Reshaping a minibinder against a Strongyloides VHL domain-containing protein

The starting design is a 75-residue minibinder that lays two helices and a short strand against a VHL domain-containing protein from Strongyloides, possibly just one domain of it. All structures and binding outcomes here come from computation, not measurement.

Target sequence: MNQHSFYKPYFFDQKIYKSLIDSDEIEMRFFNRTGTKIVLYWIDYNGDYFDFCLLNCNEYIKIFSNEKNYWFVRELESGIFLNFFDRHSKTVHKKLLCSGVNFNKNINKFKVQCIDIQKCNKTLYDITLLNIIKKRININLENSELPKFMMIEINEVKSFIEENIKFCKDFLDC

Starting binder: SEEERTEEKIPILKFLARKFRARIYKINDDDEDDDDDEKPRPRVRFLLWKYIRIIFGDDDEDAFELFQRLIRRAR

A model of the two together, with the target as the first chain:
């Protein structure tokens, strides 16, 4: 796959996934094990998503929620989408989590689903792109020297980060 | 805002108020850490307020009154 870490998942621009309102109750616990700040998003009953909370390093949240509800997580500063690891089922959910899926139904009504949010292993290339964008390195002298595919990716990553900043404005210091 | 519209919004507001009673904790930390008692602003409750305003509009006072009542009961 030639896509770098900043590729948006297909569900992000589509209203295919909608949380259920009258599903069975489940307590969700999301553990931030990424070593960075993350934003947890909830997809509502109409398929619109909202920034639900900010989790600092080594924090977790208990949410009194329902099964068949959809969640995703982005790293605050980079905006990349992260994966979930379900402790009970030992399964990885790639970027989109549906609560209660793969959960053992034999456990009684006090259902608790523990999810570890996994750190992102950025490649050297990803780190280099972030450094270019973060430091606002002027590449005017090199606009004809860089390969066109790199300039395209730099602009895409920059747009991706800027979009995330708009969504997380309330969590960022200005 | 009609009374019929408010009646239709009550079940959604109840679900939102329950769902957004979430609490944030430190992983593998002692509860006696002084910093923990200073941290938990209800960041989740702020997002619930933001969601209510998007869905019901800023000038729907009945929805805002119901929201405030639901938050008091959820404390």

The binder's strand pairs with a target strand through backbone hydrogen bonds to Tyr60 and Lys62. Its first helix covers the target's Ile21, Trp42 and Phe52, and its second crosses the target's Phe50 and Asp51. Each step makes substitutions in the binder and is compared with the incumbent, the best design so far.

1. Ile24→Met/Phe46→His is predicted to be severely damaging. In the incumbent, Ile24 on the strand rests against the target's Leu55, Glu59 and Ile61, while Phe46 in the second helix meets the target's Asp170. The variant has no reliable placement, so its contacts cannot be read. A longer, flexible methionine may fit the strand site poorly, but the histidine could equally be responsible.

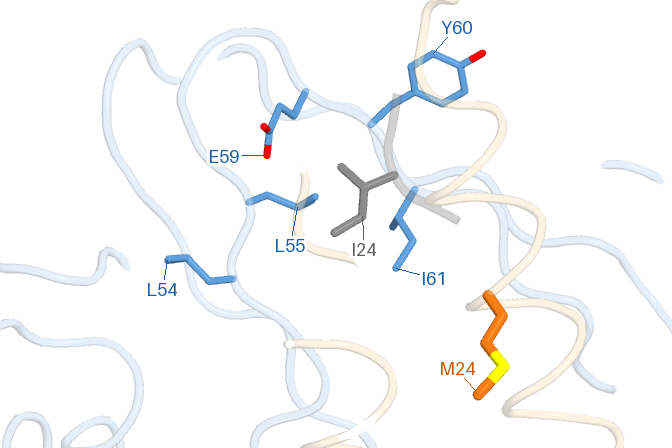
Ile24→Met laid onto the earlier design's pose near target Leu55, Glu59 and Ile61, with the old side chain gray, the new one orange and target residues blue. Only one of the repeated predictions is pictured each time, with dashes for its possible hydrogen bonds; the discussion ignores those that don't recur across predictions.

2. With Arg18→Tyr/Phe20→Ile/Arg23→Ala, predicted affinity falls sharply, and the binding mode is uncertain. Tyrosine cannot keep Arg18's salt bridge to the target's Glu25, and isoleucine removes a first-helix ring that lay against the target's Phe52. Arg23 bonds to the target's Lys62 through its backbone, which alanine could in principle still do, so the first two changes are the more obvious suspects.

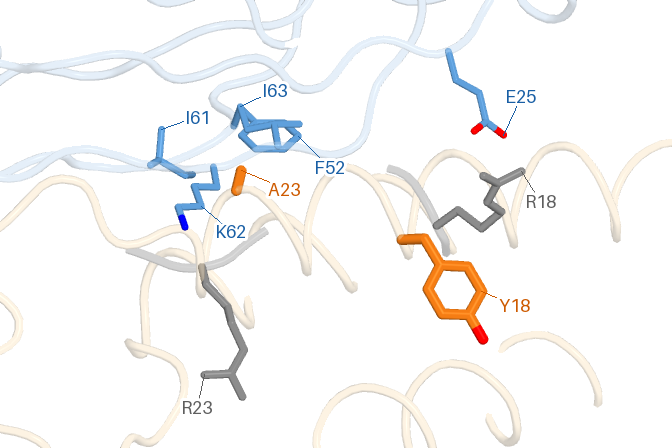
Arg18→Tyr and Arg23→Ala laid onto the earlier design's pose, with target Glu25, Phe52 and Lys62.

3. Ala22→Leu/Arg23→Gln/Lys50→Glu is expected to hurt, and again no dependable pose emerges. Ala22, in the loop just before the strand, nestles against the target's Phe52, Ile61 and Ile63, where leucine may lack room. Lys50 in the second helix pairs with the target's Asp51, so glutamate would turn attraction into repulsion. Either could explain the loss.

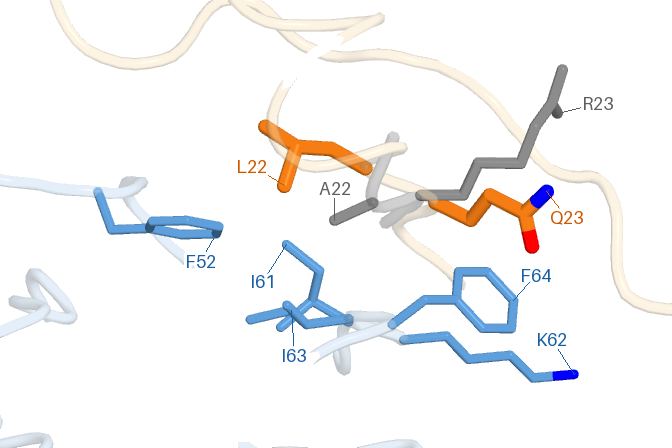
Ala22→Leu and Arg23→Gln with target Phe52, Ile61, Lys62 and Ile63.

4. Predicted affinity rises with Ile27→Glu/Ile55→Lys. Just past the strand, Glu27 keeps isoleucine's contacts with the target's Phe31 and Tyr60 and its backbone bond to Asn58, and adds a salt bridge to the target's Arg33. In the second helix, Ile55 had no lasting contact, whereas Lys55 reaches the target's Asp44 and Asp48. Both place a charge beside its opposite, a plausible source of the gain, and both carry forward.

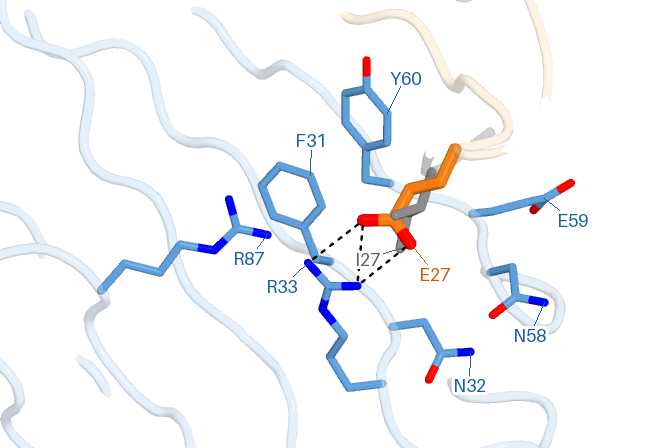
Ile27→Glu with target Phe31, Arg33, Asn58 and Tyr60.

5. Arg18→Met/Glu27→Asp/Asn28→Asp is predicted to be tolerated, with no real gain. The pose shifts, and Met18 trades the salt bridge to the target's Glu25 for a largely hydrophobic patch formed by Trp42, Phe52, Ile63 and Trp71. Asp27 still reaches the target's Arg33, and position 28 stays out of contact. The new packing may simply offset the lost polar bonds. The incumbent stays.

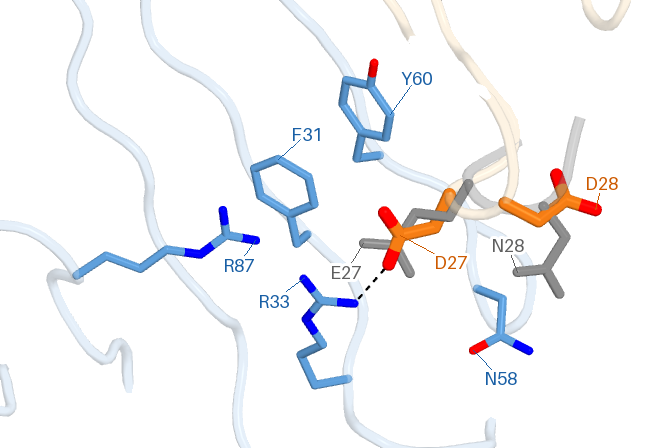
Glu27→Asp and Asn28→Asp with target Phe31, Arg33, Asn58 and Tyr60.

6. Ala22→Ile/Glu27→Gln/Lys55→Arg is computed to be strongly unfavorable, leaving no trustworthy pose. Glutamine gives up the charge that paired with the target's Arg33, while arginine retains the one facing its Asp44 and Asp48. As in step 3, position 22 gains bulk, so crowding against the target's Phe52, Ile61 and Ile63 is a reasonable, unproven explanation.

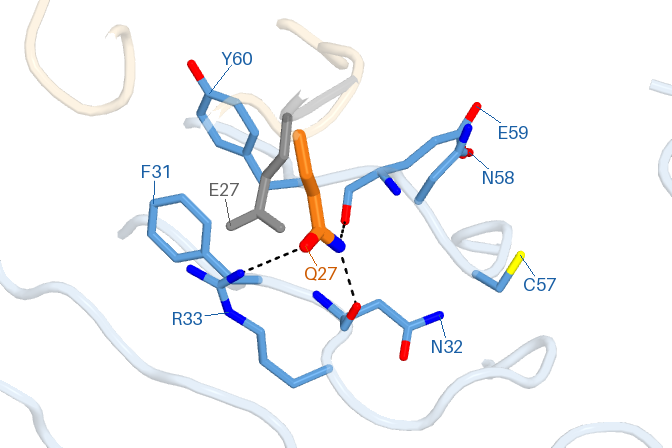
Glu27→Gln with target Phe31, Arg33, Asn58 and Tyr60.

7. Ile12→Ala/Phe15→Lys/Asn28→Phe leaves predicted affinity about the same, so it is not adopted. In the first helix, Ala12 retains the target's Tyr45 but loses Ile21, and Lys15 retains the target's Ile21 but loses Asp22. Phe28 picks up a loop contact with the target's Asn58. Unless that compensates, large hydrophobic side chains at 12 and 15 seem dispensable.

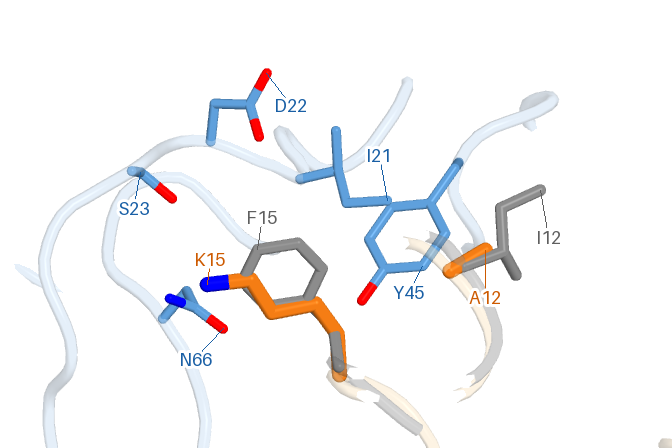
Phe15→Lys and Ile12→Ala with target Ile21, Asp22 and Tyr45.

8. Lys19→Met/Arg43→Phe/Leu47→Ser is expected to help. Lys19 in the first helix was lying against the target's Trp42, Phe52 and Trp71. Methionine covers the same surface without a charge and also reaches Ile63. In the second helix, Phe43 exchanges a salt bridge to the target's Glu59 and a bond to the Leu54 backbone for contact with Phe52 and Ile61. Ser47 leaves the target's Phe171 and hydrogen-bonds to its Phe52 backbone. A better match to this greasy surface probably matters, though the substitutions cannot be credited separately. All join the incumbent.

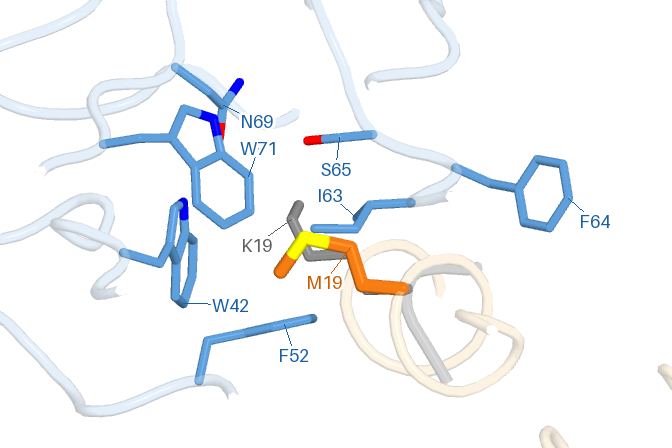
Lys19→Met with target Trp42, Phe52, Ile63 and Trp71.

9. Val44→Ile/Lys50→Arg is computed to be neutral and is not kept. Ile44 in the second helix only grazes the target's Ile61, which valine did not steadily reach. Arg50 preserves lysine's contacts with the target's Phe50 and Asp51, adding a bond to the Asp51 backbone but dropping the salt bridge to Asp170. It looks like an even trade.

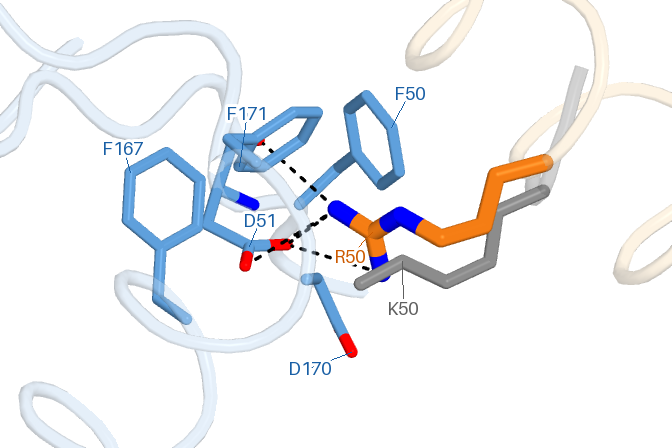
Lys50→Arg with target Phe50, Asp51 and Asp170.

10. Predicted affinity decreases with Arg18→Phe/Tyr25→Leu/Lys50→Leu. Phe18 lies against the target's Glu25 and Phe64 but loses arginine's salt bridge and its hydrogen bonds to Ser65 and Asn66. Leu50 abandons the target's Phe50, Asp51 and Asp170. On the strand, Leu25 keeps tyrosine's contacts with the target's Tyr60 and Lys62, so the missing charge pairs are the likelier cause.

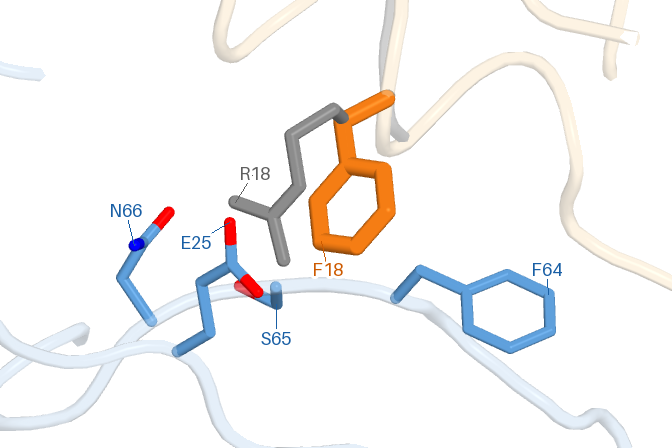
Arg18→Phe with target Glu25, Phe64, Ser65 and Asn66.

11. Val44→Ile/Lys50→Arg/Gln68→Asn is predicted to be tolerated without displacing the incumbent. This is step 9 plus a change in the third helix, where neither glutamine nor asparagine engages the target, and that addition makes no evident difference. Ile44 now brushes the target's Phe52, and Arg50 holds only the salt bridge to its Asp51, the contact common to both arginine variants.

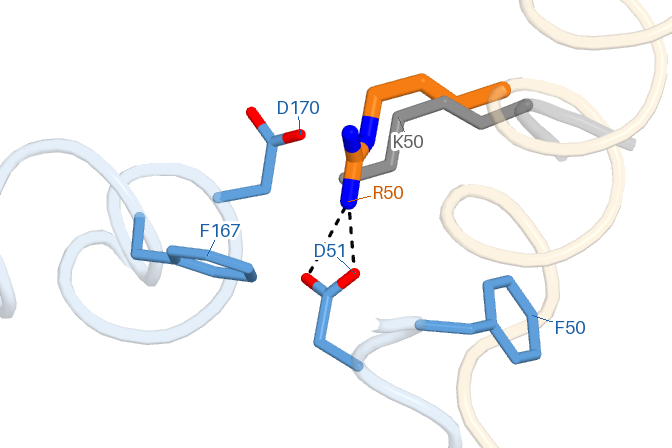
Lys50→Arg with target Phe50, Asp51, Phe167 and Asp170.

12. With Tyr25→Met/Phe46→Leu, predicted affinity holds steady, and the incumbent remains. Met25 keeps the backbone bond and side-chain contact with the target's Tyr60 but lets go of Lys62. Leu46 loses the contact phenylalanine had with the target's Cys174. Neither ring appears essential, which makes sense at 25 if the strand relies mainly on backbone pairing.

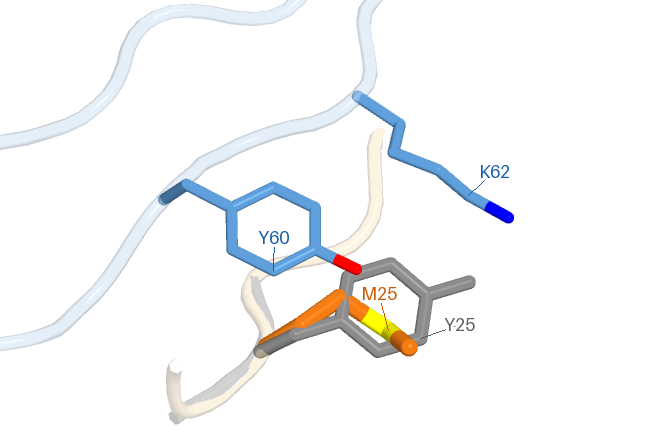
Tyr25→Met with target Tyr60 and Lys62.

13. Ala22→Glu/Tyr25→Phe/Ser47→Asp is expected to hurt badly, and the binder cannot be placed with any certainty. Glutamate would push size and charge against the target's Phe52, Ile61 and Ile63. Aspartate cannot donate a side-chain hydrogen bond as serine can, and would bring negative charge near the target's Asp51. Losing the Tyr25 hydroxyl seems minor by comparison, given step 12.

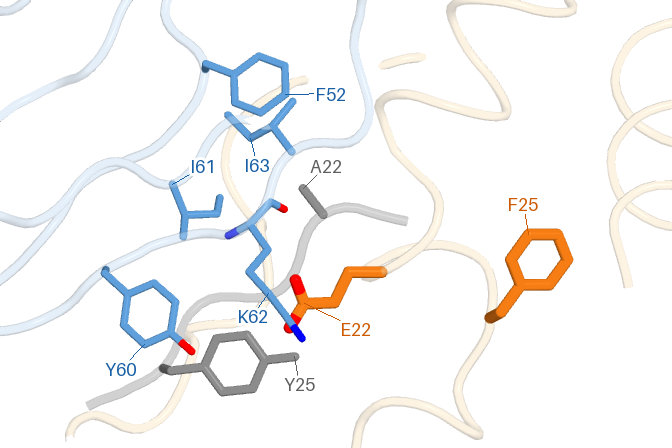
Ala22→Glu and Tyr25→Phe with target Phe52, Tyr60, Ile61 and Ile63.

14. Met19→Leu/Glu27→Val makes little difference to predicted affinity and is set aside. Leu19 still covers the target's Trp42 and Phe52, though no longer Ile63 or Trp71. Val27 loses the target's Arg33 and Phe31 but keeps the Asn58 backbone bond and leans against Glu59 and Tyr60. The Arg33 salt bridge thus appears optional, so its loss is a weak explanation for step 6.

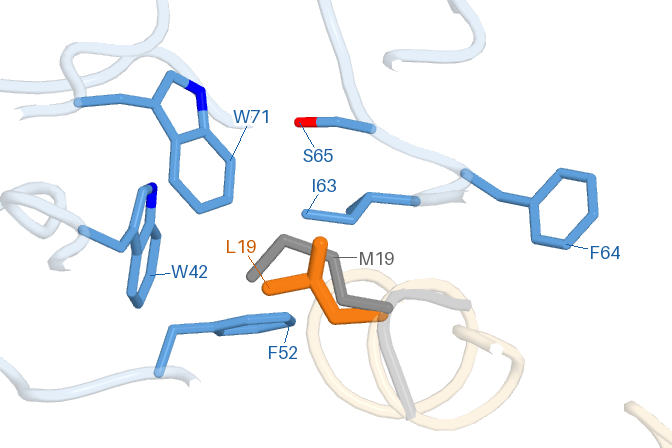
Met19→Leu with target Trp42, Phe52, Ile63 and Trp71.

15. Pro11→Leu/Lys39→Glu/Lys50→Arg is predicted to be advantageous and becomes the incumbent. Leu11 settles against the target's Ile21, which proline only skimmed, and may also steady the first helix. Position 39, in a loop, makes no contact before or after. Arg50 keeps the target's Asp51 and trades Phe50 and Asp170 for Phe171. Since variants with this arginine were neutral in steps 9 and 11, Leu11 is an appealing explanation, but it is not tested alone.

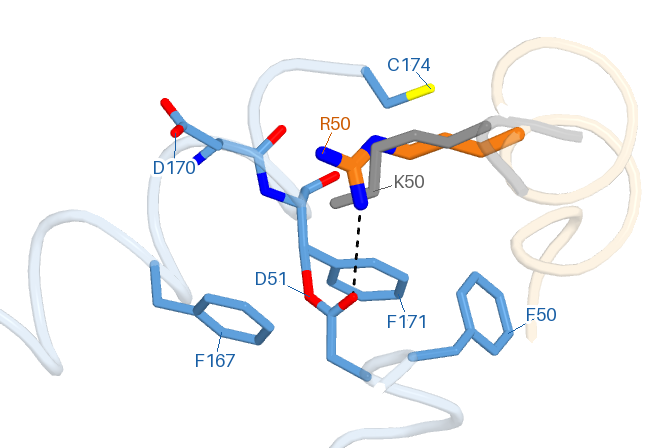
Lys50→Arg with target Phe50, Asp51, Asp170 and Phe171.

16. Lys14→Ala/Arg18→Met/Asp31→Ser is computed to be unfavorable. Met18 again moves onto the patch around the target's Trp42 and Phe52, giving up Glu25, Ser65 and Asn66. The first helix rearranges its contacts, with Ala14 now meeting the target's Ile21 and Tyr45, while loop position 31 stays unengaged. Met18 was tolerated in step 5, but the incumbent now has Met19 on that patch, so the move may no longer repay the lost polar bonds.

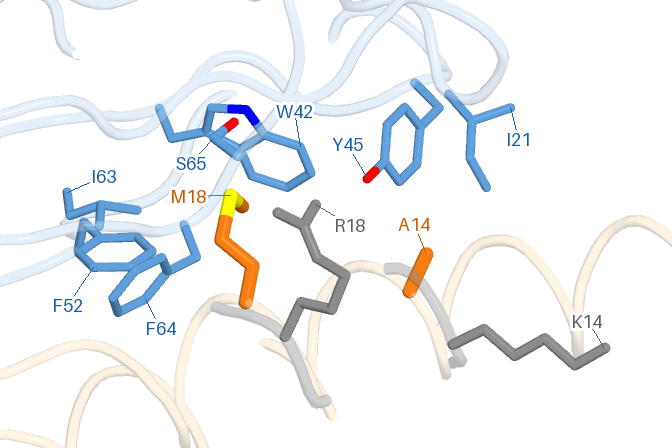
Arg18→Met and Lys14→Ala with target Ile21, Trp42, Tyr45 and Phe52.

17. Predicted affinity falls with Glu27→Leu/Arg50→Tyr/Arg53→Lys. Leu27 keeps the target's Phe31, Asn58 and Tyr60 but loses Arg33, which the binder's Asp31 picks up. Tyr50 stays against the target's Phe171 but cannot form the salt bridge to Asp51. Position 53, in the second helix, has no steady partner either way. Because valine was tolerated at 27, the lost charge at 50 is the stronger suspect.

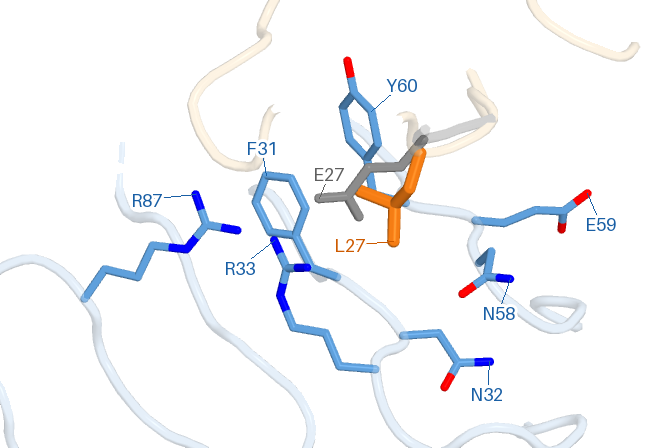
Glu27→Leu with target Phe31, Arg33, Asn58 and Tyr60.

18. Predicted affinity increases with Lys14→Ala/Phe15→Ala/Ile24→Val, and all are kept. Position 14 has no steady contact before or after. Ala15 gives up the target's Ile21 and Asp22 and only brushes Tyr45 and Asn66, while Val24 retains isoleucine's partners, the target's Leu55, Glu59 and Ile61. The binder's Met19 gains a backbone hydrogen bond to the target's Phe64. Smaller side chains may let the binder seat more closely, though the contacts do not establish this.

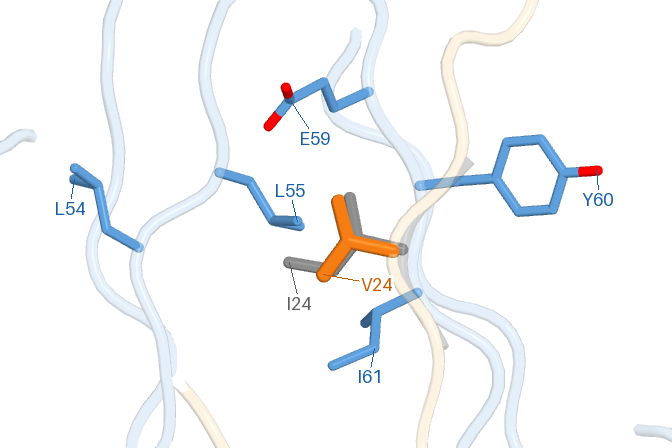
Ile24→Val with target Leu55, Glu59 and Ile61.

The design from step 18 is the best overall, combining the substitutions of steps 4, 8, 15 and 18. Its predicted affinity is far above that of the start, and its interface is modelled with confidence.

Final binder: SEEERTEEKILILAALARMFRARVYKENDDDEDDDDDEEPRPFVRFSLWRYIRIKFGDDDEDAFELFQRLIRRAR

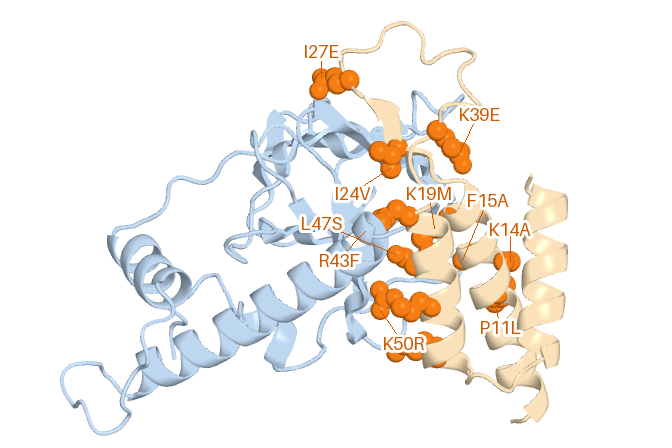
The final complex, with the target pale blue, the binder pale orange and side chains that differ from the start as orange spheres.

For this target, the predictions favor backbone pairing from binder positions 23, 25 and 27 to the target's Lys62, Tyr60 and Asn58, beside a hydrophobic core. That core uses methionine or leucine at 19 against the target's Trp42 and Phe52, alanine at 22, and valine or isoleucine at 24. The best design also has Leu11 against the target's Ile21, Phe43 against Cys53, Leu54 and Phe171, Ser47 bonded to the Phe52 backbone, and Tyr51 bonded to Asp44.

Around the core, the predictions favor positive side chains facing the target's acids: Arg18 toward Glu25, arginine or lysine at 50 toward Asp51, and Lys55 toward Asp44 and Asp48. Position 27 can pair an acid with the target's Arg33 but also accepts valine, and positions 15, 25 and 46 need not be aromatic.

The changes to avoid are anything larger than alanine at 22, loss of the positive charge at 50 and an aromatic ring at 18, along with, more tentatively, methionine at 24, histidine at 46 and aspartate at 47. Each appears only alongside other substitutions, so these warnings are inferences from the predictions.